User: The target is a site-specific integrase: MTRQKAREPERRMGIYKQLDEVPNRDRLASYAERYDGWDVWADFHASRSNEFDSTGYERTFTKTERSWKAHMRKRERHHALARPDDVETWCADLAASRTLRTVYSQYWVRLEEFYTWLQFHAEHPHRYHPVWVAAATSETAGRIWETKLGECDTRTGGEGNA

The starting design is a 93-residue minibinder: MGKKEEKKQVKKELEETLEKVKKAKSVEEIIAYAKQMAEILKRYPSEKRELLVDKAEFFIKSIENTLESDDVEDVRLYIIIRAEGVIKVIERE

The predicted pose of the binder on its target:
């Protein structure tokens, strides 16, 4: 079989690729009390402060923060403790009035970065990536992932260049 | 006190090794430094030691098992994120 680029989100770097593989001690719901009142996104923002040389980058960062925190507040879960279903419903709500390309480029990218940062952070218990799990298991998130891959495949100088 | 002084020494050694990660030229060098930091962390005198070491070793294994999507800058960034987080935990204790 010819070796190909990993297109499936469950094959991206990370330890647990499916929610049911996550041991109880690593399930995010069990950390609700620890995270109550903690503005984790502010810590993420601070970690990226040297990268805010672009007005466009900062704008999408702030837009995503507001949208995601409002969504998670409505679902009564902390913005750092999402389930894959929280990501799917957020994507579906955004896609009701936006193209999937816009949802990807203006929202998904920053949330994906946030959970990647959490996953590899020493202080946070995250050993799986709810955005990647949503991409692997859910309709709208999966279509956004395919939008990402389609853009990469059609670019000559981008990540899709073979 | 031995605990307080050992904590300061662990932090210092982690910071020194982190600076080497920032200058490393290959994934192999970065992984070697990450393993050094995990060994240093085994001497951290805290109830959190076991959790921090476990996650550090789990993460190193994940990087070693990833085949095609890693480049030097991604691996460097992930190790920096982890090391800075560990140092922050030590500072707060």
């Amino acid at each position: 079989m010819t070796r190909q680029k990993a297109r499936e989100p469950e094959r991206r770097m990370g330890i647990y690729k499916q929610l049911d593989e996550v041991p109880n001690r690593d399930r995010l719901a069990s950390y609700a009390e620890r995270y109550d009142g903690w503005d984790v996104w502010a810590d993420f923002h601070a970690s990226r402060s040297n990268e805010f040389d672009s007005t466009g980058y900062e704008r999408t960062f702030t837009k995503t923060e507001r949208s995601w925190k409002a969504h998670m507040r409505k679902r009564e879960r902390h913005h750092a403790l999402a389930r894959p279903d929280d990501v799917e419903t957020w994507c579906a709500d955004l896609a009701a009035s936006r193209t999937l390309r816009t949802v990807y480029s203006q929202y998904w990218v920053r949330l994906e970065e946030f959970y990647t940062w959490l996953q590899f952070h020493a202080e946070h218990p995250h050993r799986y990536h709810p955005v990647w799990v949503a991409a692997a298991t859910s309709e709208t998130a999966g279509r956004i992932w395919e939008t990402k891959l389609g853009e990469c495949d059609t670019r000559t100088g981008g990540e899709g260049n073979a | 006190m031995g605990k307080k002084e050992e904590k300061k020494q662990v932090k210092k050694e982690l910071e020194e090794t982190l600076e080497k990660v920032k200058k490393a030229k290959s994934v192999e060098e970065i992984i070697a430094y990450a393993k050094q930091m995990a060994e240093i962390l085994k001497r951290y005198p805290s109830e959190k030691r076991e959790l921090l070491v476990d996650k550090a070793e789990f993460f190193i294994k994940s990087i070693e098992n990833t085949l095609e999507s890693d480049d030097v800058e991604d691996v460097r960034l992930y190790i920096i994120i982890r090391a800075e987080g560990v140092i922050k935990v030590i500072e707060r204790e």

Where do they meet?

Advisor: Every structure and outcome here is a computed prediction, not a measurement. The binder's third and fourth helices lie against a target loop carrying Met13, Ile15 and Tyr16, and a helix and loop spanning target Thr116 to Arg127. Binder Phe58 rests on target Ile15, Tyr16 and Arg127, while binder Phe59, Tyr78 and Arg82 gather around target Phe120. Binder Lys55 hydrogen-bonds to the target backbone, and binder Asp54 and Arg92 form salt bridges with target Arg127 and Glu123, respectively.

User: What happens to predicted affinity when Val27Lys + Asp70Leu is introduced into the binder?

Advisor: Predicted affinity rises, making this the current lead, on which the next step builds. Binder position 27, in the second helix, has no steady target contact before or after. In a binder loop, Asp70 lay against target Met13, whereas Leu70 only grazes target Gln4. Binder Asp71 gains contact with target Lys5, and binder Tyr78 leaves target Met13. These shifts don't clearly explain the gain.

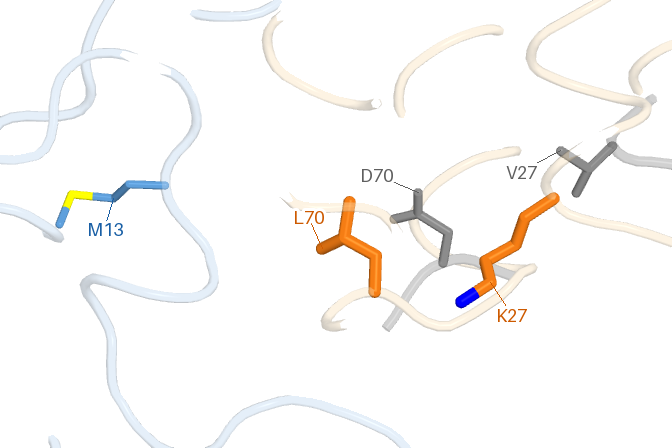
Asp70Leu and Val27Lys with target Met13, showing old side chains in gray, new ones in orange and target residues in blue. Each close-up shows one of several predicted models, with close polar atoms joined by dashes; a bond that most other predictions lack is treated as absent in the text.

User: Predict the direction in which Phe59Trp + Ser69Ala shifts affinity.

Advisor: Downward; affinity likely drops sharply, and no reliable binding pose emerges. Binder Phe59 lay against target Phe120, while binder Ser69 hydrogen-bonded to the backbone of target Ala6 and Arg11. Tryptophan may be too bulky, and alanine lacks serine's hydroxyl, but either edit could be responsible.

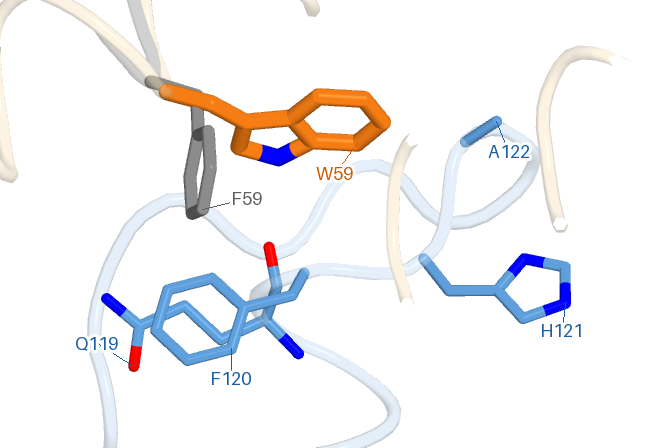
Phe59Trp laid onto the earlier pose, beside target Gln119 to Ala122.

User: I'm deciding whether to order Asp54Lys + Asp71Phe. Is it predicted to bind better or worse than the current lead?

Advisor: Far worse in the prediction, which cannot place the binder with confidence. Binder Asp54 paired with target Arg127, where lysine would bring two positive charges together. Phenylalanine also removes the binder's acid beside target Lys5. Both edits plausibly suit this basic surface poorly.

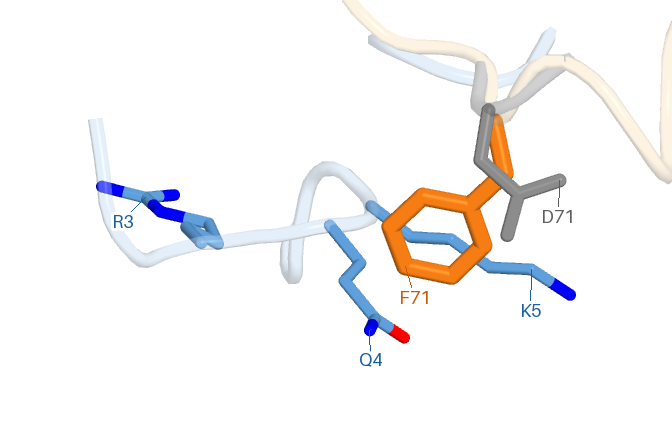
Asp71Phe superimposed on the earlier pose, with target Arg3, Gln4 and Lys5.

User: Is Phe59Asn + Ile81Val a predicted upgrade for binding?

Advisor: Yes, a large predicted upgrade, and both edits join the current lead. Binder Asn59 keeps phenylalanine's contact with target Phe120 and adds a hydrogen bond to the backbone of target Gln119, a natural role for an amide. Binder Ile81 touched target Phe120; the smaller Val81 also meets Trp117 and His121, although binder Ser69 stops resting against target Arg11. Smaller side chains may let the helices settle closer, but the credit can't be divided.

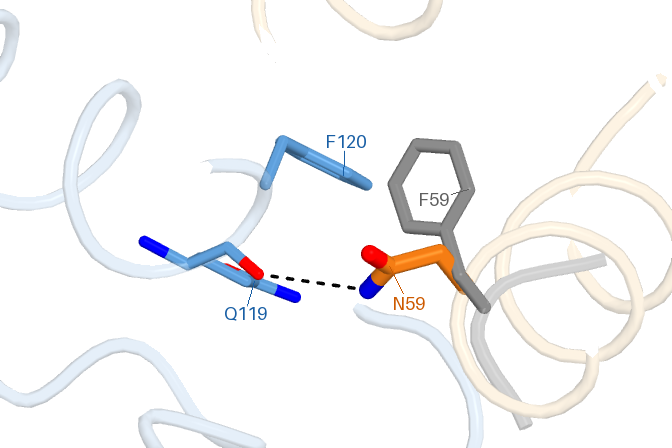
Phe59Asn with target Gln119 and Phe120.

User: Is Ile63Val + Asp74Ser neutral as far as modelled binding goes?

Advisor: No, it's predicted to be very detrimental, leaving the pose uncertain. Binder Ile63 touched target Phe120, and binder Asp74 formed a salt bridge with target Lys5. Valine offers less hydrophobic reach and serine has no charge, so both contacts may suffer.

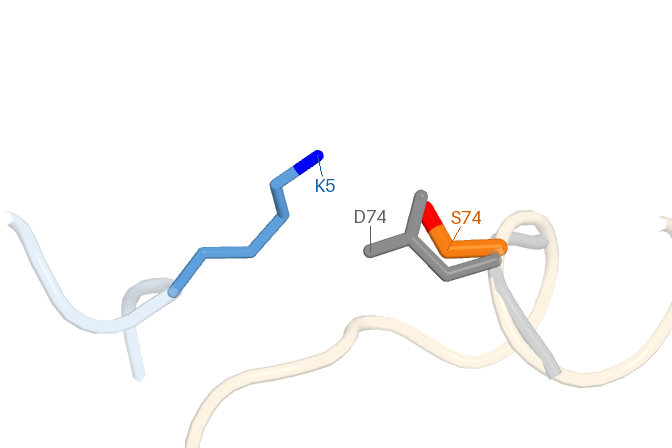
Asp74Ser laid onto the earlier pose, with target Lys5.

User: Is the binder expected to bind better with Asn59Arg + Asn65Asp?

Advisor: No, it's expected to bind much worse, with no dependable pose. Arginine may be too long for binder Asn59's place against target Gln119 and Phe120. Binder Asn65 only brushed target Gly14 and Lys17, which says little about aspartate's part in the loss.

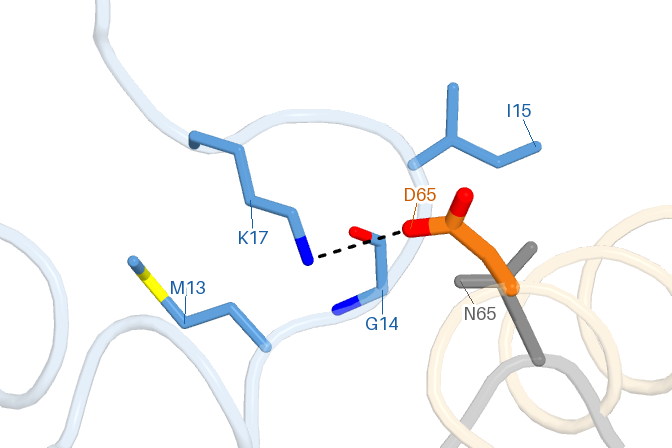
Asn65Asp with target Met13, Gly14, Ile15 and Lys17.

User: What happens to computed affinity with Leu52Ile + Lys55Leu?

Advisor: Computed affinity falls steeply. Binder position 52 skims target Ala122 either way. Binder Lys55, however, hydrogen-bonded to the backbone of target Gln119, His121 and His124, while Leu55 merely leans on target Arg127. Binder Val81 also loses target Phe120 and His121, though binder Arg82 gains a bond to that histidine's backbone. The likelier cause is losing lysine's ammonium group, which suits the exposed carbonyls at a helix end.

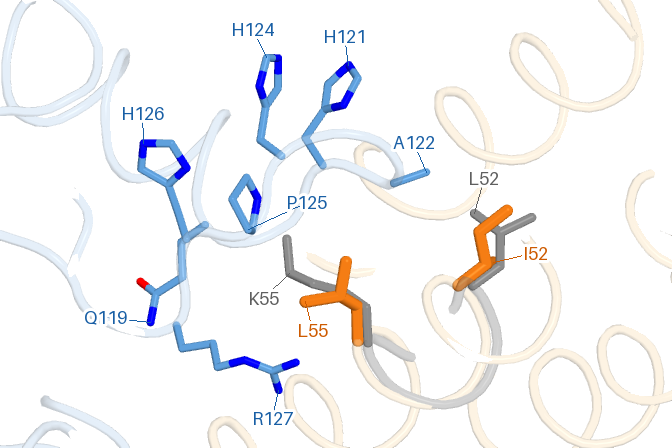
Lys55Leu and Leu52Ile with target Gln119 and His121 to Arg127.

User: Which way is Asn59His + Asp71Ile predicted to shift affinity?

Advisor: Downward; a large drop is predicted. Binder His59 still touches target Phe120 but lacks asparagine's bond to target Gln119. Binder Ile71 trades aspartate's salt bridge with target Lys5 for contact with Arg3. Binder Ile63 and Tyr78 lose target Phe120 and Thr116, respectively. A new salt bridge from binder Lys48 to target Glu123 apparently can't compensate.

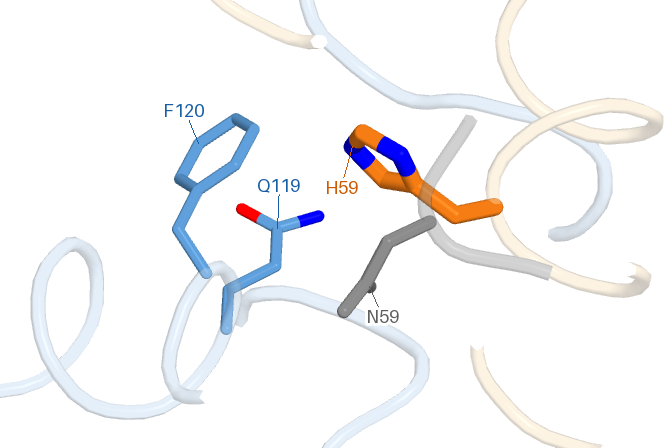
Asn59His with target Gln119 and Phe120.

User: Suppose I order Asp54Glu + Thr66Met. Should I expect better or worse binding?

Advisor: Neither; predicted binding is about the same, so the current lead stays. Binder Glu54 keeps the charge but loses the salt bridge, only brushing target Arg127. Binder Thr66 touched target Arg12 and Met13; the longer Met66 reaches Arg12, Phe120 and Trp132. Binder Asp74 switches its salt bridge from target Lys5 to Arg12. Gains and losses may cancel.

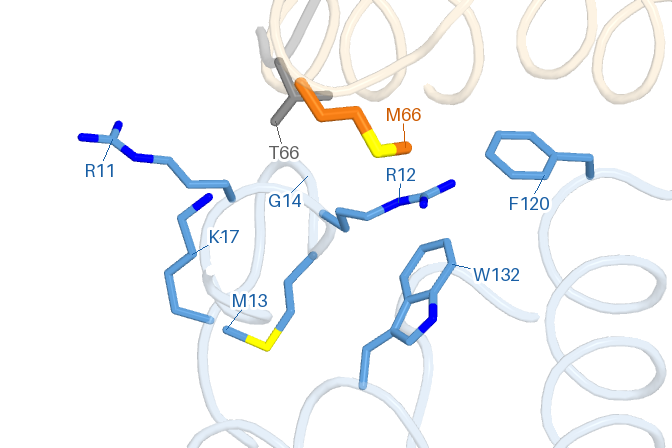
Thr66Met with target residues including Arg12, Met13, Phe120 and Trp132.

User: Is Leu52Tyr + Phe58Gly an upgrade over the current lead?

Advisor: No, it's a major predicted downgrade, without a trustworthy pose. Binder Leu52 hardly met target Ala122, but binder Phe58 covered target Ile15, Tyr16 and Arg127. Glycine removes that ring and tends to destabilize helices, making it the stronger suspect.

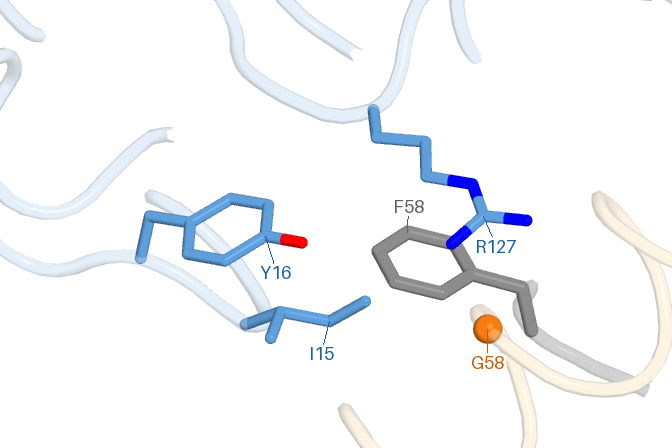
Phe58Gly with target Ile15, Tyr16 and Arg127.

User: Is Tyr78Leu + Val86Tyr a neutral step?

Advisor: No, modelled binding suffers badly, and the binder's placement becomes unclear. Binder Tyr78 spanned target Thr116 and Phe120, and binder Val86 sat against target Ala122. Leucine may fall short at the first site, while tyrosine may crowd the second.

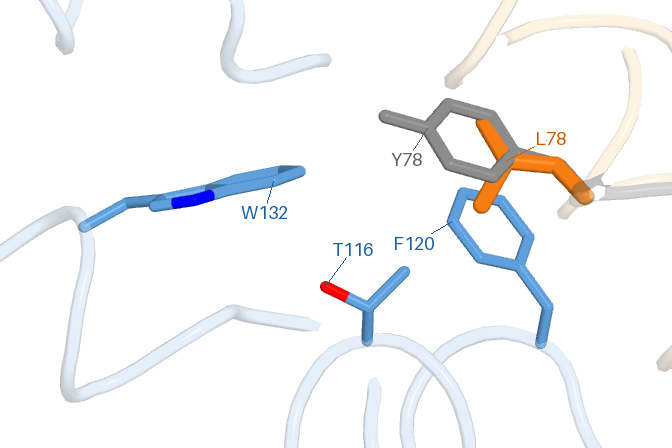
Tyr78Leu overlaid on the earlier pose, with target Thr116, Phe120 and Trp132.

User: Does predicted binding improve with Phe58Asp + Ser62Leu?

Advisor: No, it's predicted to be far worse. Binder Asp58 forms a salt bridge with target Arg127 and still touches Ile15, but loses Tyr16. Binder Ser62 skimmed target Gly14, Ile15 and Gln119; Leu62 meets target Phe120 and Trp132 instead. The pose shifts, and binder Asn59 loses its bond to target Gln119. The new contacts seem a poor exchange for the original fit.

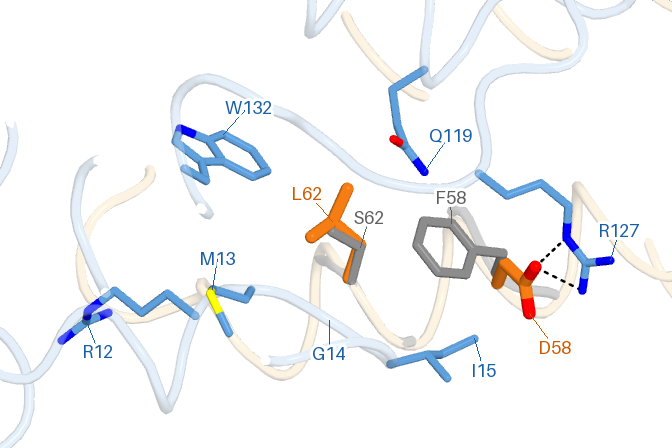
Ser62Leu and Phe58Asp, with the old binder laid onto the new pose and target residues including Ile15, Gln119, Arg127 and Trp132.

User: What happens to modelled affinity when Thr66Tyr + Tyr78Leu is introduced?

Advisor: Modelled affinity falls a long way. Compared with threonine, binder Tyr66 leaves target Arg12, keeps Met13, adds Arg11, and hydrogen-bonds to target Lys17 and the Gly14 backbone. Binder Leu78 keeps target Phe120 but loses Thr116. That shorter reach may matter, though the contacts don't explain so large a fall.

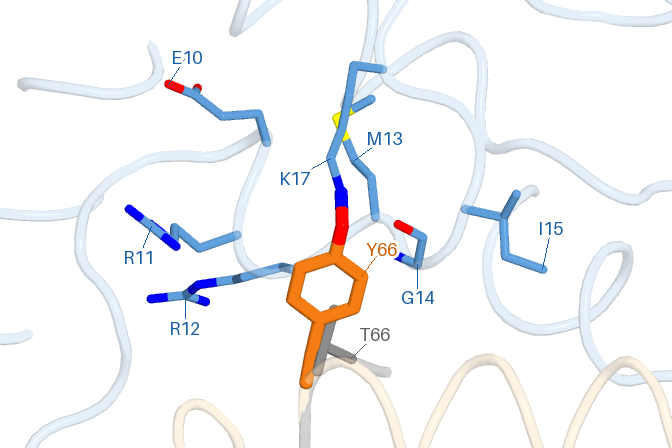
Thr66Tyr with target Glu10 to Ile15 and Lys17.

User: Predict the direction in which Asp74Glu + Tyr78Arg moves affinity.

Advisor: Neither direction; affinity is likely about unchanged, and neither edit is kept. Binder Glu74 preserves the salt bridge with target Lys5, and binder Arg78 touches target Thr116 and Phe120 as tyrosine did, suggesting that a long, polar-tipped side chain can replace the ring. Binder Ser69 loses its backbone bond to target Ala6 without evident cost.

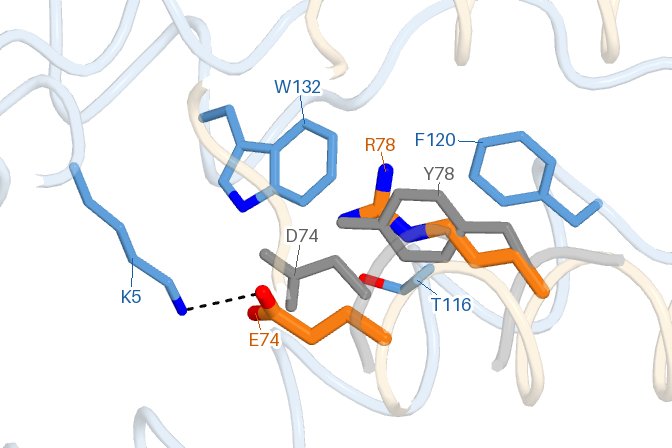
Tyr78Arg and Asp74Glu with target Lys5, Thr116, Phe120 and Trp132.

User: I'm considering ordering Thr66Glu + Tyr78Leu. Is its predicted binding better or worse?

Advisor: Worse; predicted binding drops heavily. Binder Glu66 keeps threonine's partners, adding a salt bridge with target Arg12 and a bond to the Met13 backbone. Binder Leu78 holds target Phe120 but exchanges Thr116 for Met13. Binder Phe58 loses target Tyr16, and binder Asp71 no longer rests against target Lys5. Every variant containing Tyr78Leu fares poorly, which implicates it, although it never appears alone.

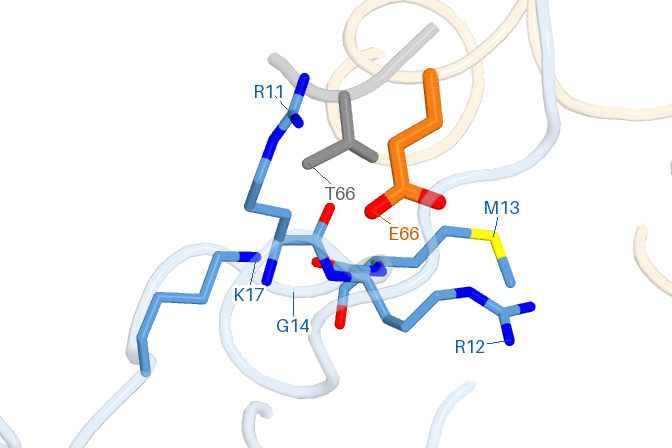
Thr66Glu with target Arg11 to Gly14 and Lys17.

User: Is Val86Ala + Arg92Glu an upgrade over the current lead?

Advisor: Yes, it's a predicted upgrade, and both edits carry forward. Binder Ala86 touches target Ala122 more lightly than valine did, and binder Glu92 replaces a salt bridge to target Glu123 with a nearby like charge. Neither looks helpful in itself. However, binder Leu52 now settles against target Ala122 and binder Lys88 takes over the salt bridge, which may explain the gain.

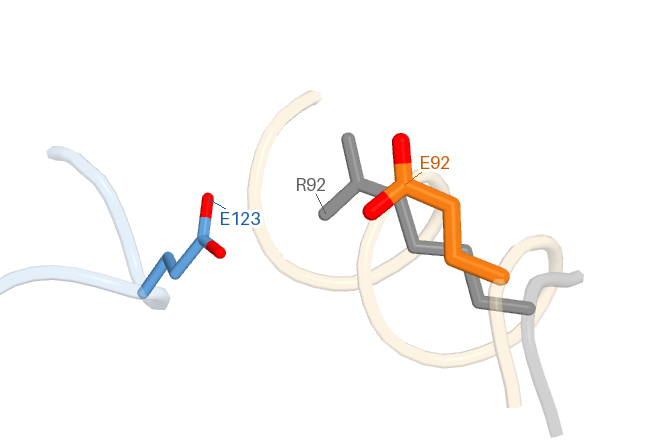
Arg92Glu with target Glu123.

User: Is Lys55Arg + Tyr78Phe neutral for computed binding?

Advisor: No, it's computed to be strongly detrimental, with no convincing pose. Arginine's broad, flat tip may not fit where binder Lys55 bonded to the backbone of target Gln119, His121 and His124. Phenylalanine removes binder Tyr78's hydroxyl, shortening the side chain that spanned target Thr116 and Phe120. Both edits look conservative, and their effects can't be separated.

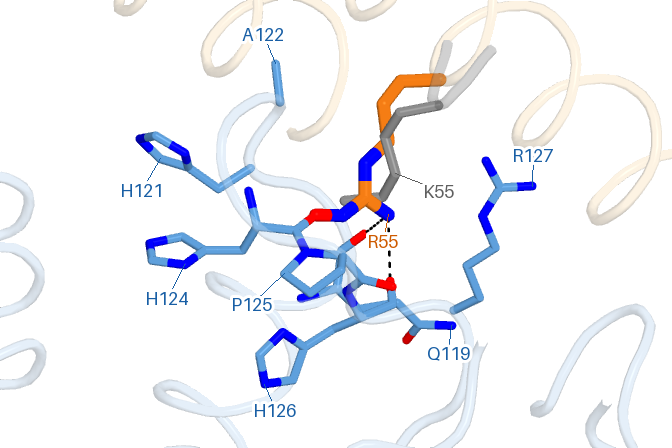
Lys55Arg with target Gln119 and His121 to Arg127.

User: Is the binder predicted to bind better with Lys61Tyr + Asp74Gln?

Advisor: No, much worse by prediction, and its position on the target is unresolved. Binder Lys61 lay along target Ile15, where a rigid ring may fit less easily. Glutamine removes the charge behind binder Asp74's salt bridge with target Lys5, as serine did earlier.

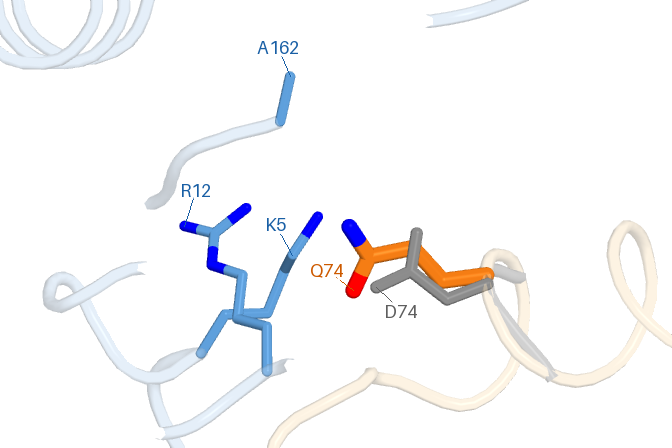
Asp74Gln laid onto the earlier pose, with target Lys5, Arg12 and Ala162.

User: Which design is best overall?

Advisor: The one carrying Val27Lys + Phe59Asn + Asp70Leu + Ile81Val + Val86Ala + Arg92Glu, which has a confidently modelled interface and is predicted to bind far better than the start.

Its sequence is: MGKKEEKKQVKKELEETLEKVKKAKSKEEIIAYAKQMAEILKRYPSEKRELLVDKAEFNIKSIENTLESLDVEDVRLYIIVRAEGAIKVIEEE

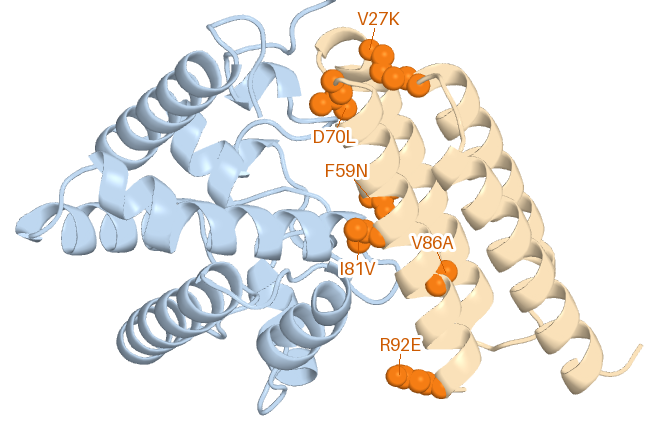
The whole final complex, with the target pale blue, the binder pale orange and side chains that differ from the start as orange spheres.

User: What does this target want from a binder?

Advisor: Since the edits come in pairs, single-position preferences are inferences. The predictions favor hydrogen bonds to the target backbone around Gln119 to His124, supplied by binder Lys55 and a compact amide at 59. They favor an aromatic ring at binder 58 against target Ile15, Tyr16 and Arg127. Around target Phe120, they favor binder Ile63, Val81 and a long, polar-tipped residue at 78, either tyrosine or arginine.

At the edges, they favor acids at binder 54, facing target Arg127, and at binder 71 and 74, facing target Lys5. Target Glu123 can pair with binder Lys88, so binder Arg92 appears dispensable. They disfavor variants that remove those acids, replace binder Lys55, strip the ring from 58, put a bulky side chain at 59 or shorten 78 to leucine, even when new contacts appear elsewhere.